Designing a nanobody against the toxin RelE

The nanobody covers a surface of RelE, an addiction module toxin from Coriobacteriaceae, where helices lie beside a beta strand and hydrophobic side chains mix with charged ones. All structures and binding effects described here are computed estimates that only experiments could confirm.

Target sequence: MHRYEILATRRFEDDLDTALSWRLREVGRSSAARLYSTYLSKLDTLETFPLLGGRVEGSEYRCTAIGGYIAVYSVDEAARVVTLMRLFHMSADWRARLLADEIEDRPN

Starting nanobody: QVQLVESGGGMVQPGGSLRLSCAASGFPIKPGTASWVRRAPGKGPEWVSVIFRSGGVTSYADSVEGRFTISRDNAKNTLYLQMNSLKPEDTALYYCARLPYVGDGVYRFYWGQGTQVTVSS

Residues are numbered sequentially along each chain, without an antibody numbering scheme. Every edit is made to the binder, and each variant is compared with the current lead, the best design so far.

Variant 1. Q: How does editing phenylalanine 52 to leucine affect predicted affinity? A: The variant falls far short of the current lead. In CDR2, Phe52 rests against the target's helical residues Leu24, Ala32 and Ala33. With leucine, the binder cannot be placed reliably, which suggests that this hydrophobic patch favors a broad, flat ring.

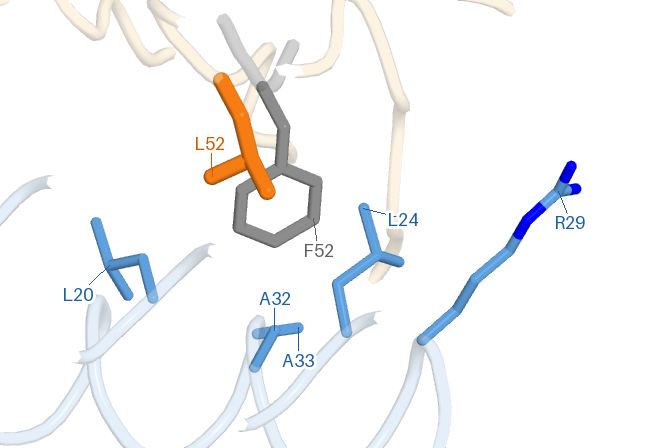
Phenylalanine 52 (gray) to leucine (orange), with target Leu20, Leu24, Arg29, Ala32 and Ala33 in blue. These views use one predicted model apiece and draw its polar contacts as dashes; the text follows the consensus of the predictions, so the two can differ.

Variant 2. Q: With phenylalanine 52 to leucine and alanine 97 to lysine, is the binder predicted to be stronger or weaker? A: Much weaker. Ala97 in CDR3 originally touches target Leu40, but the variant has no dependable binding geometry. Leu52 is already very costly alone, so the lysine's share is unknown.

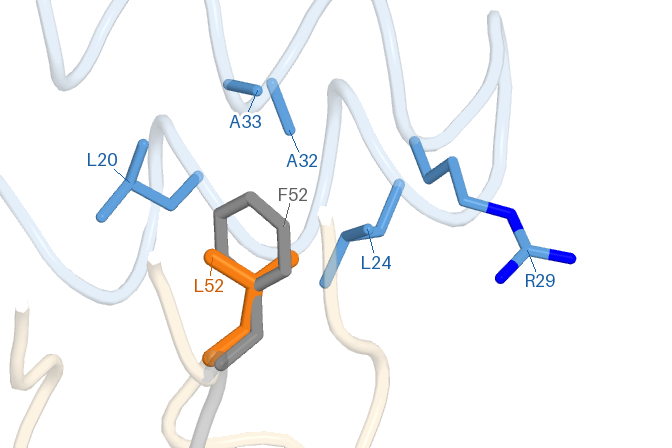
Phenylalanine 52 to leucine, overlaid on the earlier design's pose, near target Leu24, Ala32 and Ala33.

Variant 3. Q: Is predicted binding diminished by lysine 30 to valine with serine 35 to methionine? A: Yes, greatly. In CDR1, Lys30 lies near the like-charged target Arg10, and Ser35 meets target Tyr36. Methionine might crowd that spot, but the new contacts are uncertain and neither edit is isolated.

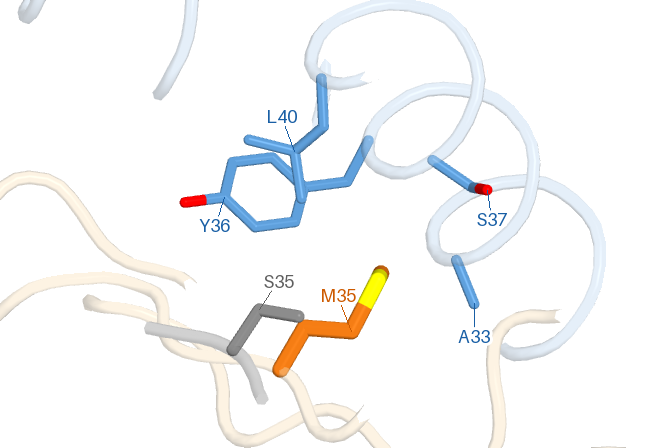
Serine 35 to methionine, with target Ala33, Tyr36, Ser37 and Leu40.

Variant 4. Q: Does phenylalanine 52 to isoleucine disrupt the modelled association? A: Yes, severely. As with leucine, no trustworthy placement emerges. Hydrophobicity alone seems unable to replace the ring's fit against target Leu24, Ala32 and Ala33.

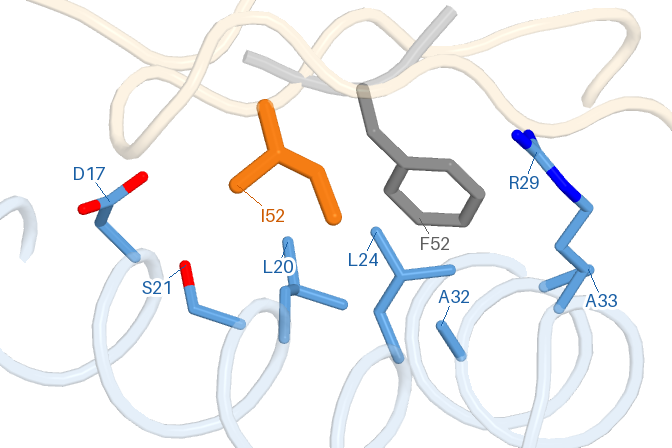
Phenylalanine 52 to isoleucine, with target Leu20, Leu24, Ala32 and Ala33.

Variant 5. Q: How does arginine 53 to isoleucine plus tyrosine 101 to histidine compare with the current lead in predicted affinity? A: It falls short. Arg53 in CDR2 forms a salt bridge with target Asp17, while Tyr101 in CDR3 only grazes target Arg10. Losing the charge pair is a plausible cause, though the edits come together and the new arrangement is unclear.

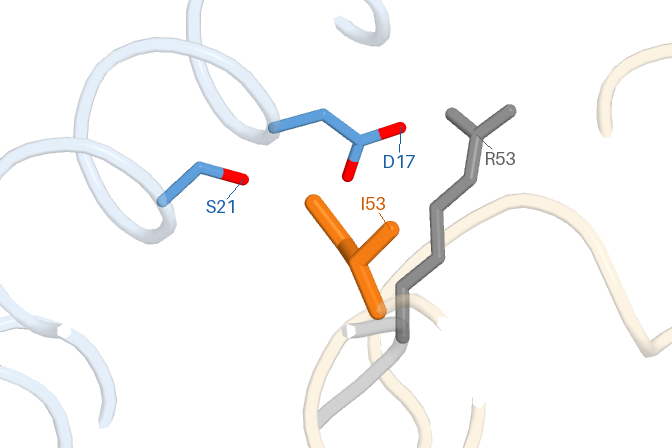
Arginine 53 to isoleucine, with target Asp17 and Ser21.

Variant 6. Q: Would leucine 99 to methionine give a stronger or weaker predicted binder? A: Much stronger, and this variant becomes the current lead. The CDR3 side chain trades contact with target Glu13 for contact with Ala8 on the target's strand. Flexible, unbranched methionine may reach a better nonpolar fit there. Elsewhere, binder Lys30 no longer sits near target Arg10, and binder Thr33 loses target Leu20.

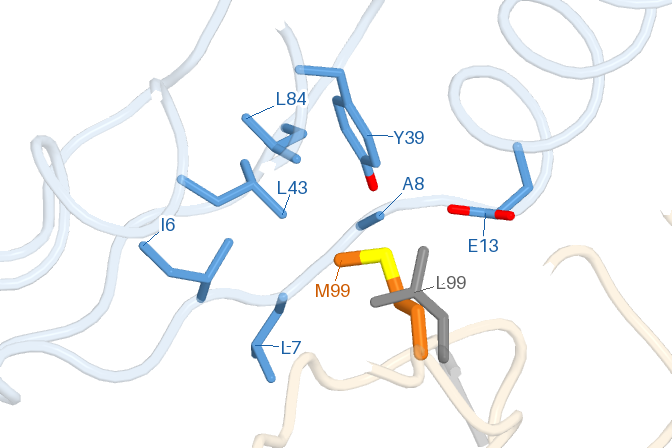
Leucine 99 to methionine, with target Leu7, Ala8 and Glu13.

Variant 7. Q: Is computed binding diminished by glycine 32 to arginine with threonine 33 to tyrosine? A: Yes. In CDR1, Gly32 has no steady partner, whereas Arg32 meets target Glu13 and forms a salt bridge with Asp14. Tyr33 keeps threonine's contact with target Tyr36 and adds Leu16, Asp17 and Leu20, but exchanges a backbone hydrogen bond to Tyr36 for a bond to Asp17's backbone. Binder Phe52 also loses target Ala33, so the added bulk may disturb the existing fit.

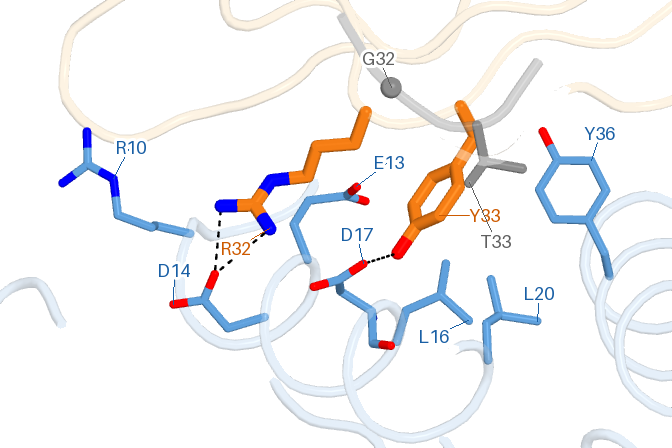
Glycine 32 to arginine and threonine 33 to tyrosine, with target Glu13, Asp14, Asp17 and Tyr36.

Variant 8. Q: Does tyrosine 101 to arginine with phenylalanine 109 to leucine disrupt the predicted association? A: No, it is strongly promoted, and both CDR3 edits join Met99 in the current lead. Tyr101 touches and hydrogen-bonds to target Arg10, while Arg101 has no lasting contact. Leu109 keeps the backbone hydrogen bond to target Ile6 and the contacts with Ile6 and Leu43, but gives up Leu40. Binder Trp111 now reaches that leucine, and binder Met99 and Tyr107 gain target Leu7 and Thr9, respectively. The loop may settle more snugly, though neither edit can be credited alone.

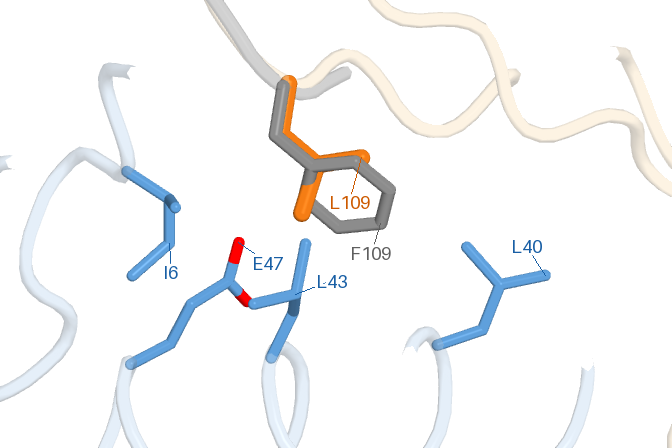
Phenylalanine 109 to leucine, with target Ile6, Leu40, Leu43 and Glu47.

Variant 9. Q: How does the valine 50 to tyrosine variant compare in expected affinity? A: It falls far below the current lead. Val50 in CDR2 lies against target Ala33 and Tyr36, and tyrosine swaps Ala33 for Leu20. Binder Phe52 loses target Ala32 and Ala33, and binder Val57 loses target Arg29. Despite new contacts, including a salt bridge from binder Arg53 to target Asp14, the large ring appears to displace CDR2.

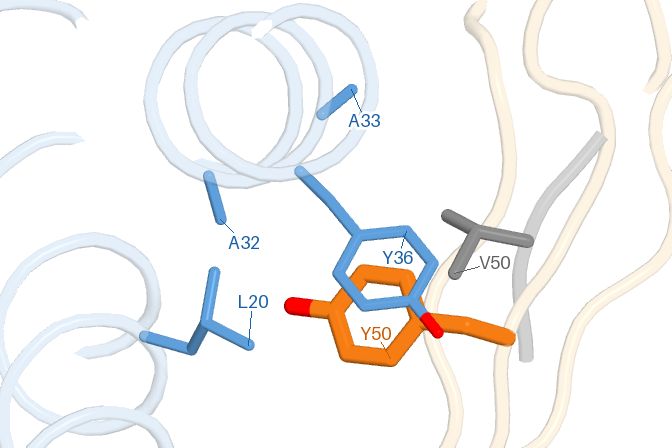
Valine 50 to tyrosine, with target Leu20, Ala32, Ala33 and Tyr36.

Variant 10. Q: Would leucine 109 to valine make modelled binding stronger or weaker? A: Much weaker. Valine retains the backbone bond to target Ile6 and still touches Ile6 and Leu43. However, binder Met99 loses target Leu7 and Ala8, and binder Val50 loses target Ala33. The shorter side chain may shift the binder's seating, which a salt bridge from binder Arg39 to target Asp44 does not offset.

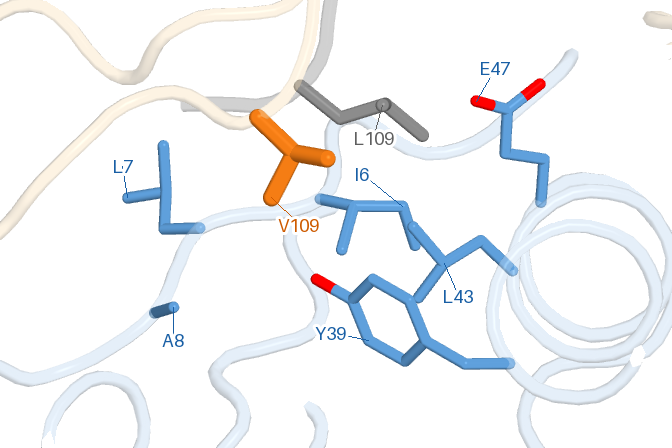
Leucine 109 to valine, with target Ile6, Leu7, Ala8 and Leu43.

Variant 11. Q: Is predicted binding diminished by threonine 33 to proline? A: No, it is about the same, and the current lead stays. Both residues touch target Tyr36 and hydrogen-bond to it through their backbone, so threonine's hydroxyl seems dispensable.

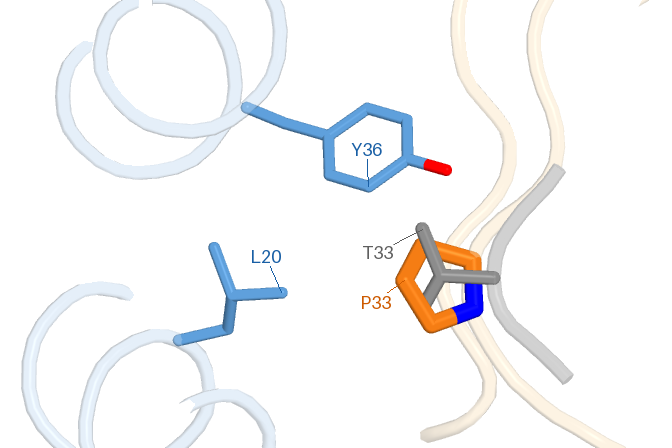
Threonine 33 to proline, with target Leu20 and Tyr36.

Variant 12. Q: Does glycine 105 to aspartate with valine 106 to leucine disrupt the computed association? A: No, it is essentially unaffected, and neither edit is kept. In CDR3, position 105 retains its backbone bond to target Arg10, and position 106 still touches target Leu7. Binder Val57 loses target Arg29, and binder Tyr107 loses its packing against target Ala8 and Thr9, with no evident net cost.

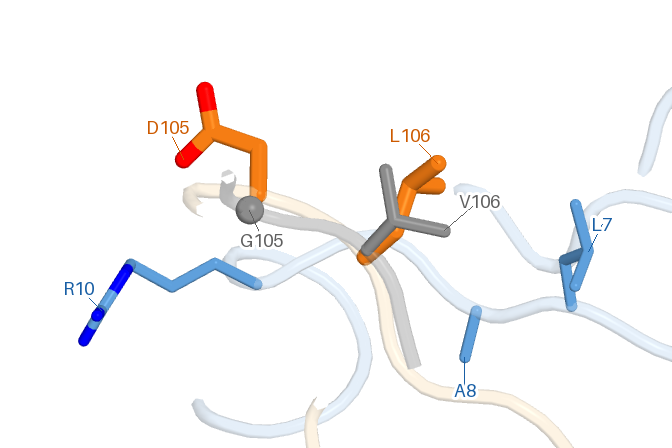
Glycine 105 to aspartate and valine 106 to leucine, with target Leu7, Ala8 and Arg10.

Variant 13. Q: How does serine 59 to tyrosine plus methionine 99 to asparagine compare in predicted affinity? A: It trails the current lead by far. Ser59 in CDR2 only brushes target Arg29, Ser30 and Ala33, while Met99 lies against target Leu7 and Ala8. The variant's placement is unresolved. Either added bulk at 59 or a polar group at 99 could be responsible.

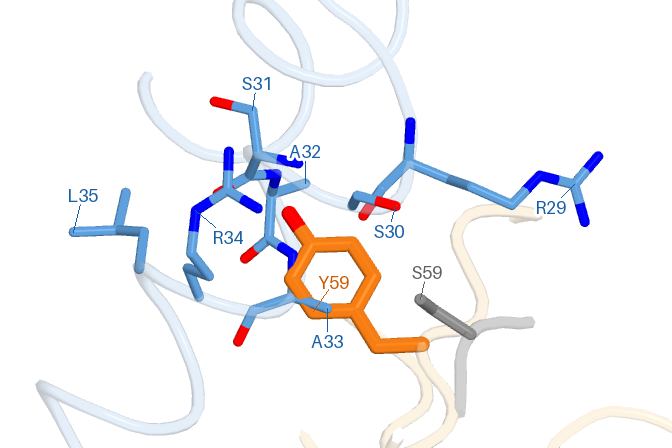
Serine 59 to tyrosine, overlaid on the earlier design's pose, near target Arg29, Ser30 and Ala33.

Variant 14. Q: With glycine 105 to aspartate alone, is the binder predicted to be stronger or weaker? A: Neither, and the current lead stays. Glycine's backbone pairing with target Arg10 gives way to a hydrogen bond from aspartate to that residue's backbone, plus contact with target Thr9. The exchange appears roughly even.

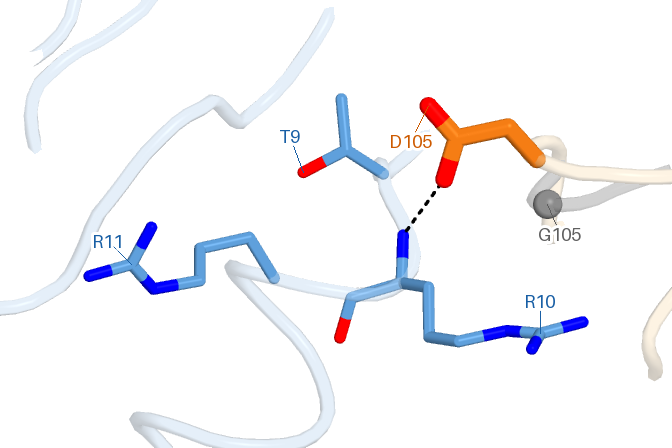
Glycine 105 to aspartate, with target Thr9, Arg10 and Arg11.

Variant 15. Q: Is expected binding diminished by glycine 105 to serine? A: Yes. The backbone bond to target Arg10 persists, so the contacts do not explain the decline. Since aspartate is tolerated, size alone is an unlikely cause.

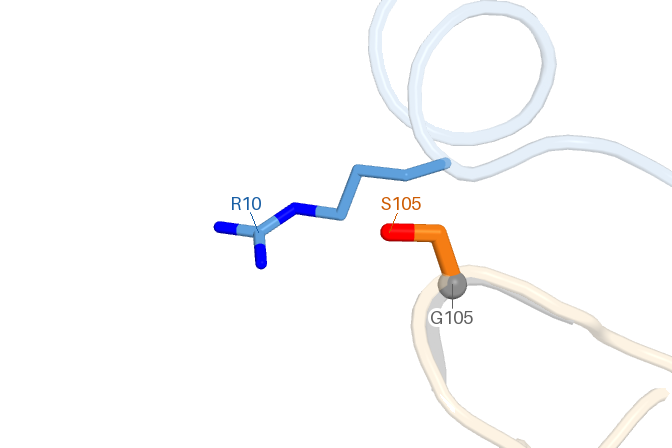
Glycine 105 to serine, with target Arg10.

Variant 16. Q: Does phenylalanine 52 to tyrosine disrupt the predicted association? A: Yes. In the current lead, Phe52 touches target Leu20, Leu24, Ala32 and Ala33, but tyrosine keeps only the leucines. Binder Val50, Val57 and Met99 also lose contacts, although binder Arg53 gains a salt bridge to target Asp14. The added hydroxyl probably fits poorly in this nonpolar patch.

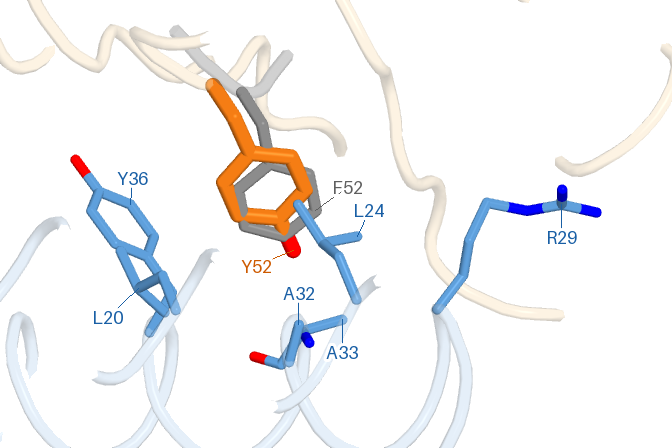
Phenylalanine 52 to tyrosine, with target Leu20, Leu24, Ala32 and Ala33.

Variant 17. Q: How does the tyrosine 107 to leucine variant compare in computed affinity? A: It falls short of the current lead. Leucine preserves this CDR3 position's backbone bond to target Ala8 and its contacts with Ala8 and Glu13. It loses target Thr9 and Arg10, including a hydrogen bond to the latter. Binder Arg101 now touches target Arg10, apparently without making up for the missing ring and hydroxyl.

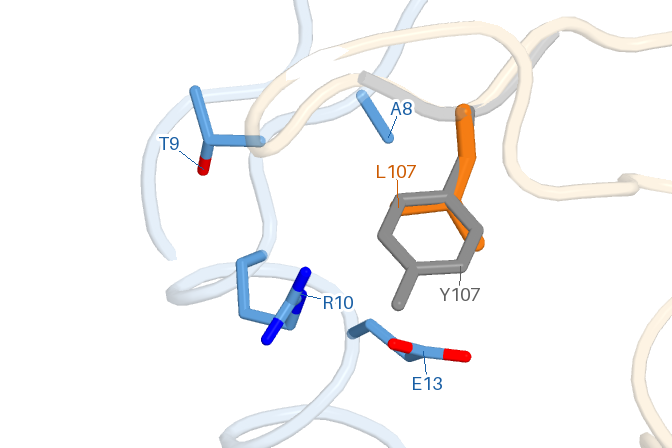
Tyrosine 107 to leucine, with target Ala8, Thr9, Arg10 and Glu13.

Variant 18. Q: Would alanine 97 to lysine with arginine 108 to glutamine give a stronger or weaker predicted binder? A: Much weaker. Lys97 still touches target Leu40 and adds a salt bridge to Asp44. Gln108, also in CDR3, keeps target Leu7 but replaces the salt bridge to Glu5 with a hydrogen bond. Binder Val106 and Trp111 lose target Leu7 and Leu40, respectively. Crowding at 97, the lost charge at 108, or both may be at fault.

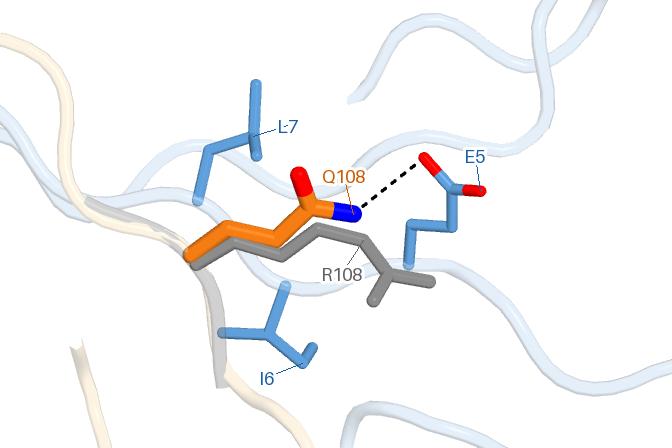
Arginine 108 to glutamine, with target Glu5, Ile6 and Leu7.

The best design overall is variant 8, which carries leucine 99 to methionine, tyrosine 101 to arginine and phenylalanine 109 to leucine. It is predicted to bind far better than the starting nanobody, and its interface is modelled with confidence.

Final nanobody: QVQLVESGGGMVQPGGSLRLSCAASGFPIKPGTASWVRRAPGKGPEWVSVIFRSGGVTSYADSVEGRFTISRDNAKNTLYLQMNSLKPEDTALYYCARMPRVGDGVYRLYWGQGTQVTVSS

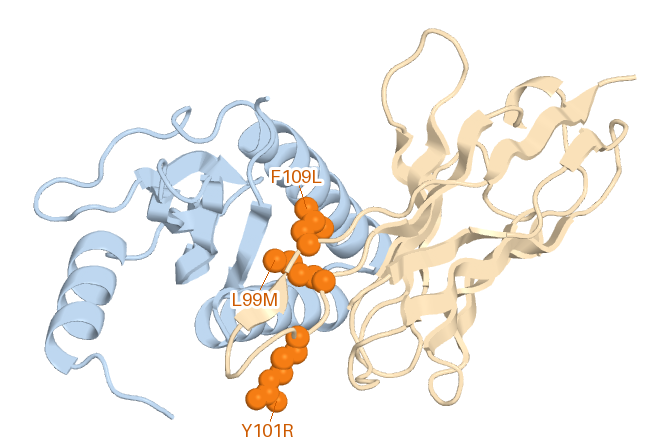
The final complex, with the target pale blue, the binder pale orange and the side chains that differ from the start as orange spheres.

The predictions favor a binder whose CDR3 runs along the target's strand, with backbone hydrogen bonds from binder positions 105, 107 and 109 to target Arg10, Ala8 and Ile6. The preferred side chains there are flexible, nonpolar methionine at 99, tyrosine at 107 and leucine at 109, the last adopted together with Arg101. Binder Arg53 and Arg108 pair with target Asp17 and Glu5 and seem worth keeping, though neither is tested alone. Against the helices, the predictions favor phenylalanine at binder position 52 and compact valine at 50, while framework Trp47 and Trp111 add further contact.

Proline at binder position 33 is tolerated, as is aspartate at 105, with or without leucine at 106. The predictions argue against leucine, isoleucine or tyrosine at 52, tyrosine at 50, serine at 105, leucine at 107 and valine at 109. They also discourage bulky edits that gain contacts or salt bridges at the expense of the existing hydrophobic fit.